Nanobody variants against a Dictyostelium asparagine synthetase

The target is the probable glutamine-hydrolyzing asparagine synthetase (asns) of Dictyostelium discoideum.

Target sequence, possibly a single domain: CGILAILNSLEEASKLRKKALSLSSRLRHRGPDWNGIYQSSDSILTHERLAIVGLENGAQPLLNEDETIALTVNGEIYNHEKLREDLVATGKHTFKTHSDCEPILHLYEDKGDDFVHMLDGDFAFVVYNKKANSFLAARDPIGVVPLYIGWHKDGSIWFSSEMKAIKDDCYKFQPFPPGHYFSSKTK

Starting nanobody, numbered sequentially along the chain: EVQLLESGGGEVQPGGSLRLSCAASGFTVSITYINWYRQAPGKQREWVSAIYTQGLTYYAESVKGRFTISRDNAKNTLYLQMSSLRAEDTAVYYCVRGAKLFGQDYWGQGTLVTVKP

Every judgment of binding here comes from evaluating predicted interfaces, so structures and outcomes alike are computed, not measured.

1. In comparison to the starting design, the candidate carrying Asn35 to Ala shows a large loss of predicted affinity. Asn35, in CDR1, only grazes target Pro141, yet with alanine the binder has no reliable placement on the target. So slight a contact does not explain the loss, though the amide may help support the binder's own surface. The starting design remains the current lead.

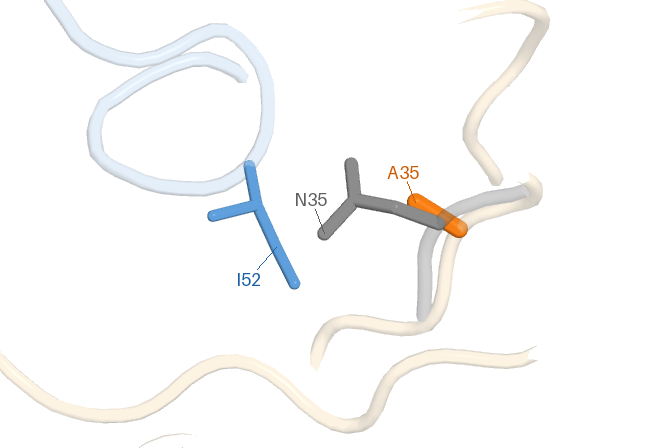
Asn35 to Ala, with the earlier binder overlaid on the new pose, the old side chain in gray, the new one in orange and target Ile52 in blue. Here and below, any dashes link polar atoms that lie close in one sampled model; the text counts only contacts that most of the models share.

2. If Tyr58 is mutated to Val, the current lead is roughly matched as a predicted binder. The CDR2 tyrosine rests against target Ile142, whereas the shorter valine finds no lasting contact. Binder Asn35 and Tyr37 pick up contacts with target Pro141, while binder Tyr33 loses its packing against target Val116, His117 and Leu119. These shifts may offset one another, and the ring at position 58 appears dispensable. The mutation is not kept.

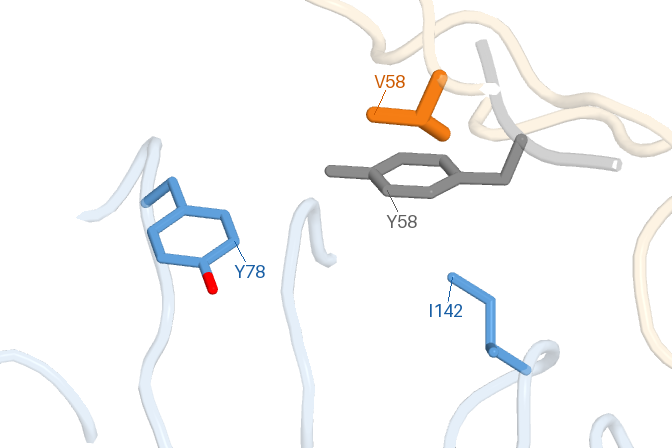
Tyr58 to Val, with target Tyr78 and Ile142.

3. After Asn35 to Asp, the binder shows a large loss in computed affinity relative to the current lead. The faint contact with target Pro141 gives way to an uncertain pose. Aspartate is about the size of asparagine but is charged and lacks its side-chain hydrogen-bond donor. Together with the alanine result, this suggests that the amide itself matters, and Asn35 stays.

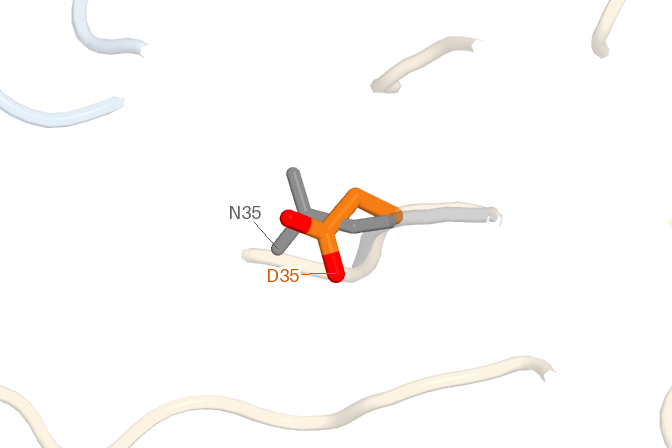
Asn35 to Asp, with the earlier binder overlaid on the new pose and no target residue drawn.

4. Leu101 to Ser, in CDR3, is a large predicted improvement on this target. Leucine lies against target Phe176, Pro177, His180 and Phe182, and its backbone pairs with that of target Tyr181. Serine simply rests against Tyr181, and its neighbors take on new roles. Binder Lys100 gains a backbone hydrogen bond to target Gly179 and contact with His180, while binder Ala99 reaches target Val116. Binder Phe102 now covers much of the leucine's former patch and bonds to the Tyr181 backbone. The loop seems to slip by one residue into a better fit along the target strand. That apparently outweighs the contacts lost between binder Tyr33 and target Val116, and between binder Tyr37 and target Pro178 and His180. This candidate becomes the current lead.

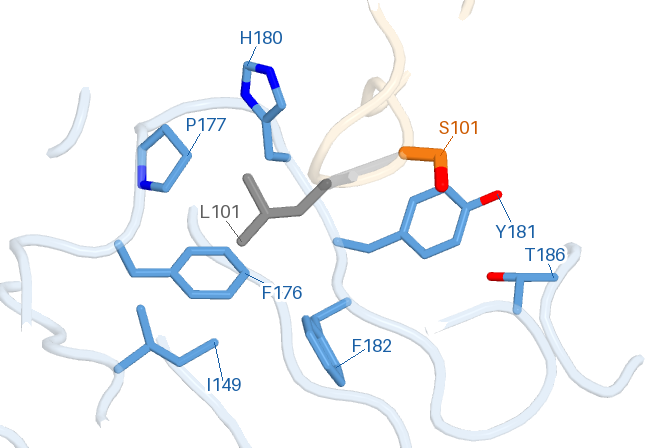
Leu101 to Ser, with target Ile149, Phe176, Pro177, His180, Tyr181, Phe182 and Thr186.

5. Compared with the current lead, the binder carrying Thr53 to Tyr shows a steep fall in predicted affinity. This CDR2 threonine hydrogen-bonds to the target loop residues Asn79 and Asp120, and its backbone also bonds to Asp120. With tyrosine, the complex cannot be modelled with confidence. A site suited to a short hydroxyl side chain probably cannot accommodate a large ring that holds its hydroxyl much farther out. Thr53 is retained.

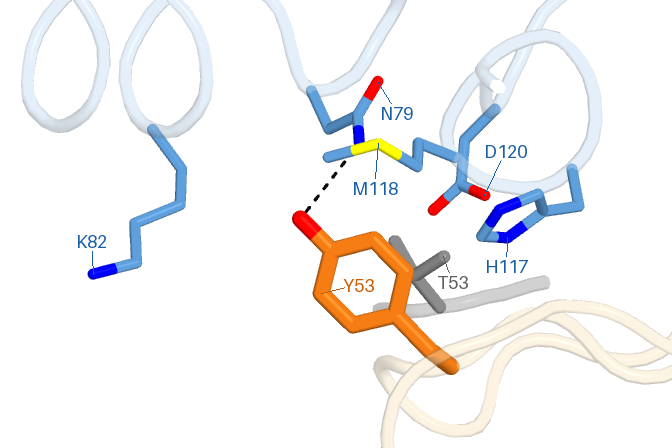
Thr53 to Tyr, with target Asn79, Lys82, His117, Met118 and Asp120.

6. If Thr53 to Ile and Phe102 to Ala are made together, the current lead remains by far the better predicted binder. Isoleucine lacks the hydroxyl that threonine offers target Asn79 and Asp120. Alanine removes the CDR3 ring that covers target Ile149, Trp151, Phe176, Pro177 and Phe182, a distinctly hydrophobic patch. No dependable pose emerges, and either mutation or both could be responsible. Neither is carried forward.

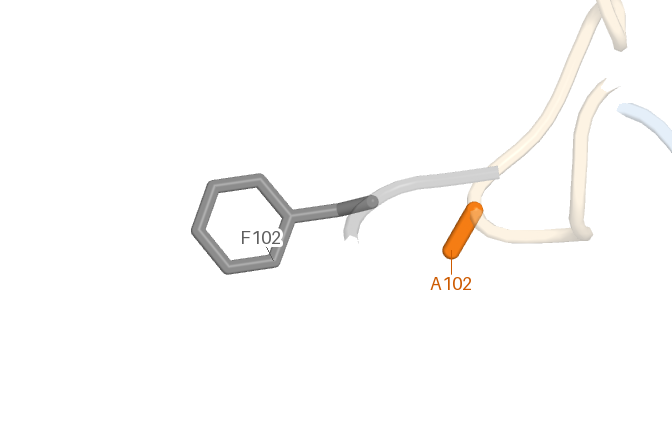
Phe102 to Ala, with the earlier binder overlaid on the new pose and no target residue drawn.

7. After Tyr52 to Gln and Arg97 to Gln, expected affinity falls far below that of the current lead. Tyr52, in CDR2, nestles against target Tyr78, Asp120 and Pro141 and hydrogen-bonds to the Gly121 backbone. Arg97, in CDR3, forms a salt bridge with target Asp114 and both touches and hydrogen-bonds to His117. Glutamine supplies neither an aromatic face nor a positive charge, which may be why this candidate's placement is unresolved. The two effects cannot be separated, and both mutations are dropped.

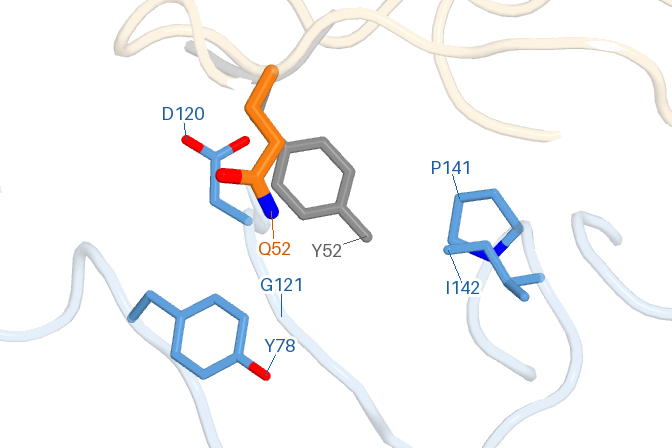
Tyr52 to Gln, with target Tyr78, Asp120, Gly121, Pro141 and Ile142.

8. Thr53 to Ser with Phe102 to Leu is a slight predicted improvement. Serine gives up threonine's packing against target Asp120 but preserves the hydrogen bonds to Asn79 and Asp120, suggesting that the hydroxyl matters more than the methyl group. Leucine keeps contact with target Pro177 and Phe182 and the backbone bond to Tyr181. It adds target His180 while letting go of Ile149, Trp151 and Phe176, so this patch does not seem to require an aromatic partner. The small gain belongs to the pair, and both mutations enter the current lead.

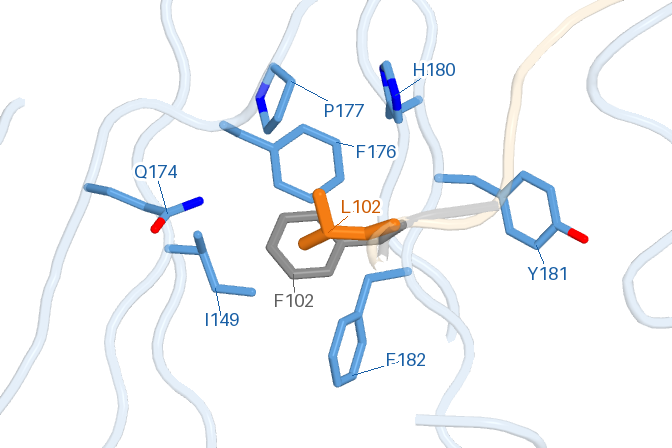
Phe102 to Leu, with target Ile149, Gln174, Phe176, Pro177, His180, Tyr181 and Phe182.

9. In comparison to the current lead, the candidate carrying Tyr52 to Phe shows a large loss of modelled affinity. The tyrosine sits among target Tyr78, Asp120, Gly121 and Pro141 and bonds to the Gly121 backbone. Phenylalanine removes only the hydroxyl, yet leaves no convincing pose. That hydrogen bond probably anchors CDR2 among the target loops in a way that the ring alone cannot. Tyr52 stays.

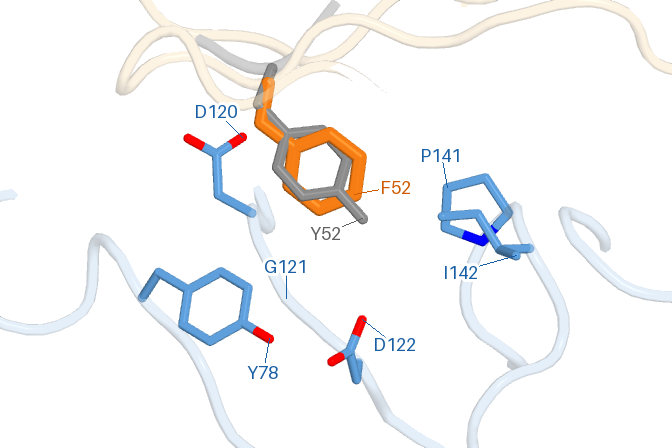
Tyr52 to Phe, with target Tyr78, Asp120, Gly121, Asp122, Pro141 and Ile142.

10. If Tyr33 to Phe and Ser53 to Thr go ahead, the current lead is expected to be much the stronger binder. Tyr33, in CDR1, pairs backbone to backbone with target His117 and leans on His117, Leu119 and Pro141, while binder Ser53 bonds to target Asn79 and Asp120. The double mutant cannot be placed reliably. Threonine makes those same bonds in earlier leads, so suspicion falls on the missing Tyr33 hydroxyl. That mutation is not tested alone, however, and the contacts show no specific role for the hydroxyl. Neither change is kept.

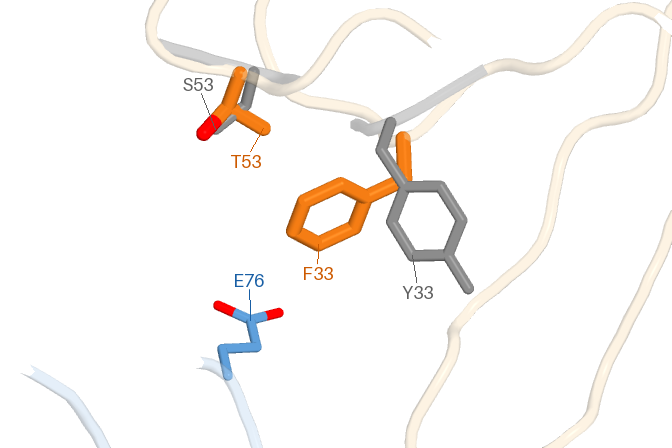
Tyr33 to Phe and Ser53 to Thr, with target Glu76 and the earlier binder overlaid on the new pose.

11. After Ala50 to Val and Ala99 to Pro, the binder shows a gain in predicted affinity over the current lead. In CDR2, Ala50 has no consistent partner, whereas valine just brushes target Pro141 and Ile142. In CDR3, proline keeps alanine's contacts with target Val116, His180 and Tyr181 and adds His117. Binder Leu56 also settles against target Tyr78, while binder Arg97 loses its hydrogen bond to His117. Valine may fill a little space and proline may stiffen the loop, but their contributions are not separated. This candidate becomes the current lead.

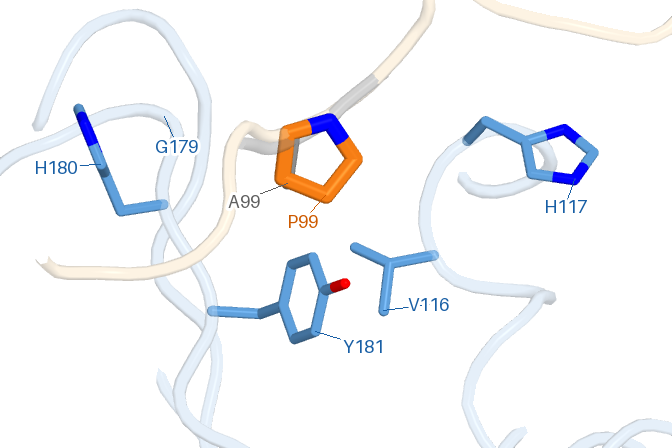
Ala99 to Pro, with target Val116, His117, Gly179, His180 and Tyr181.

12. Thr32 to His, in CDR1, is predicted to impair binding. Threonine rests against His117 in a target helix, and histidine keeps that contact while adding a hydrogen bond. Elsewhere, binder Val50 sits more firmly on target Pro141, but binder Leu102 loses target His180. The contacts do not clearly explain the decline, though the larger side chain may shift the binder at the expense of CDR3. Thr32 is retained.

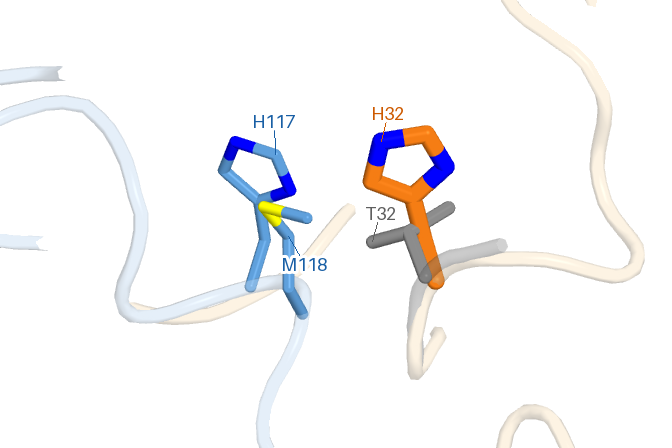
Thr32 to His, with target His117 and Met118.

13. Compared with the current lead, the binder carrying Lys100 to Thr shows a sharp drop in computed affinity. The CDR3 lysine pairs its backbone with target Gly179 and Tyr181 and lies against His180, whereas the threonine variant has no trustworthy pose. Lysine makes no salt bridge here, so shape may matter more than charge. Threonine is short and branches next to the backbone, which could cost packing or disturb the pairing. Lys100 stays.

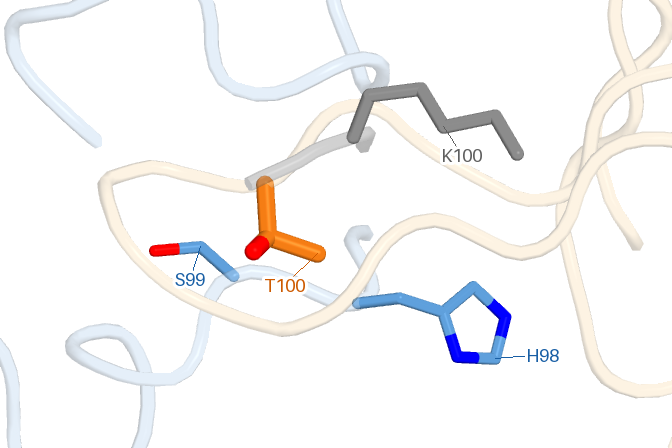
Lys100 to Thr, with target His98 and Ser99 and the earlier binder overlaid on the new pose.

14. If Leu102 is mutated to Ile, the current lead remains the better predicted binder by a wide margin. Leucine fits against target Pro177, His180 and Phe182 while its backbone bonds to Tyr181. With isoleucine, the binder's position becomes uncertain. Both leucine and phenylalanine serve here, and both branch one carbon farther out than isoleucine, so crowding near the paired backbones is a plausible cause. The mutation is not kept.

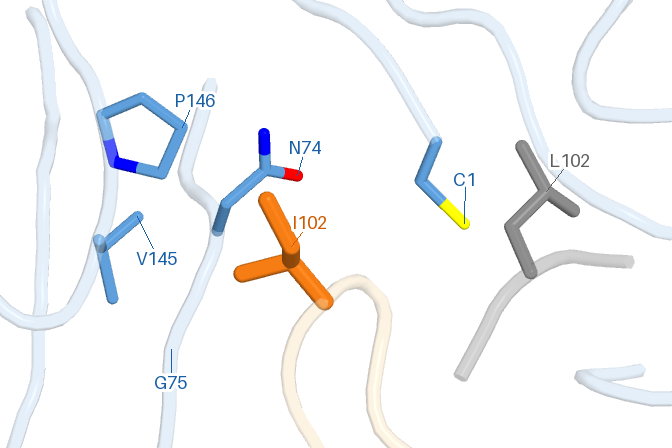
Leu102 to Ile, with target Cys1, Asn74, Gly75, Val145 and Pro146 and the earlier binder overlaid on the new pose.

The best design overall is candidate 11, which carries Ala50 to Val, Thr53 to Ser, Ala99 to Pro, Leu101 to Ser and Phe102 to Leu. Its interface is modelled with confidence, and it is predicted to bind far better than the starting design.

Final sequence: EVQLLESGGGEVQPGGSLRLSCAASGFTVSITYINWYRQAPGKQREWVSVIYSQGLTYYAESVKGRFTISRDNAKNTLYLQMSSLRAEDTAVYYCVRGPKSLGQDYWGQGTLVTVKP

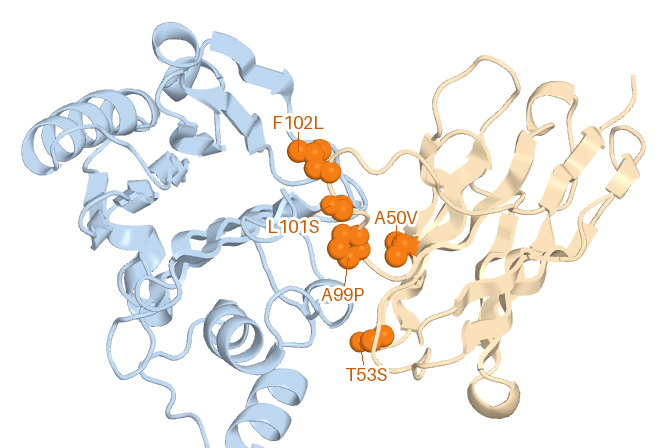
The whole final complex, with the target in pale blue, the binder in pale orange and the side chains that differ from the start as orange spheres.

The predictions favor a CDR3 that pairs its backbone with the target strand at Gly179 and Tyr181. In the binder, that means serine in preference to leucine at 101, lysine at 100, and leucine or phenylalanine at 102 to cover the hydrophobic patch around target Pro177 and Phe182. Proline at 99 is favored in combination with valine at 50.

In CDR2, they favor tyrosine at 52, with its hydroxyl available to the target Gly121 backbone, and a small hydroxyl side chain at 53 for target Asn79 and Asp120. Position 58 tolerates valine. The best design also keeps binder Thr32 and Tyr33 against target His117, and binder Arg97 opposite target Asp114, although Tyr33 and Arg97 are varied only alongside other mutations.

The predictions disfavor threonine at binder position 100, isoleucine at 102, phenylalanine at 52, tyrosine at 53, histidine at 32, and alanine or aspartate in place of Asn35. Even conservative mutations deserve caution on this surface, where removing one hydroxyl or moving one methyl group can undo the modelled interface.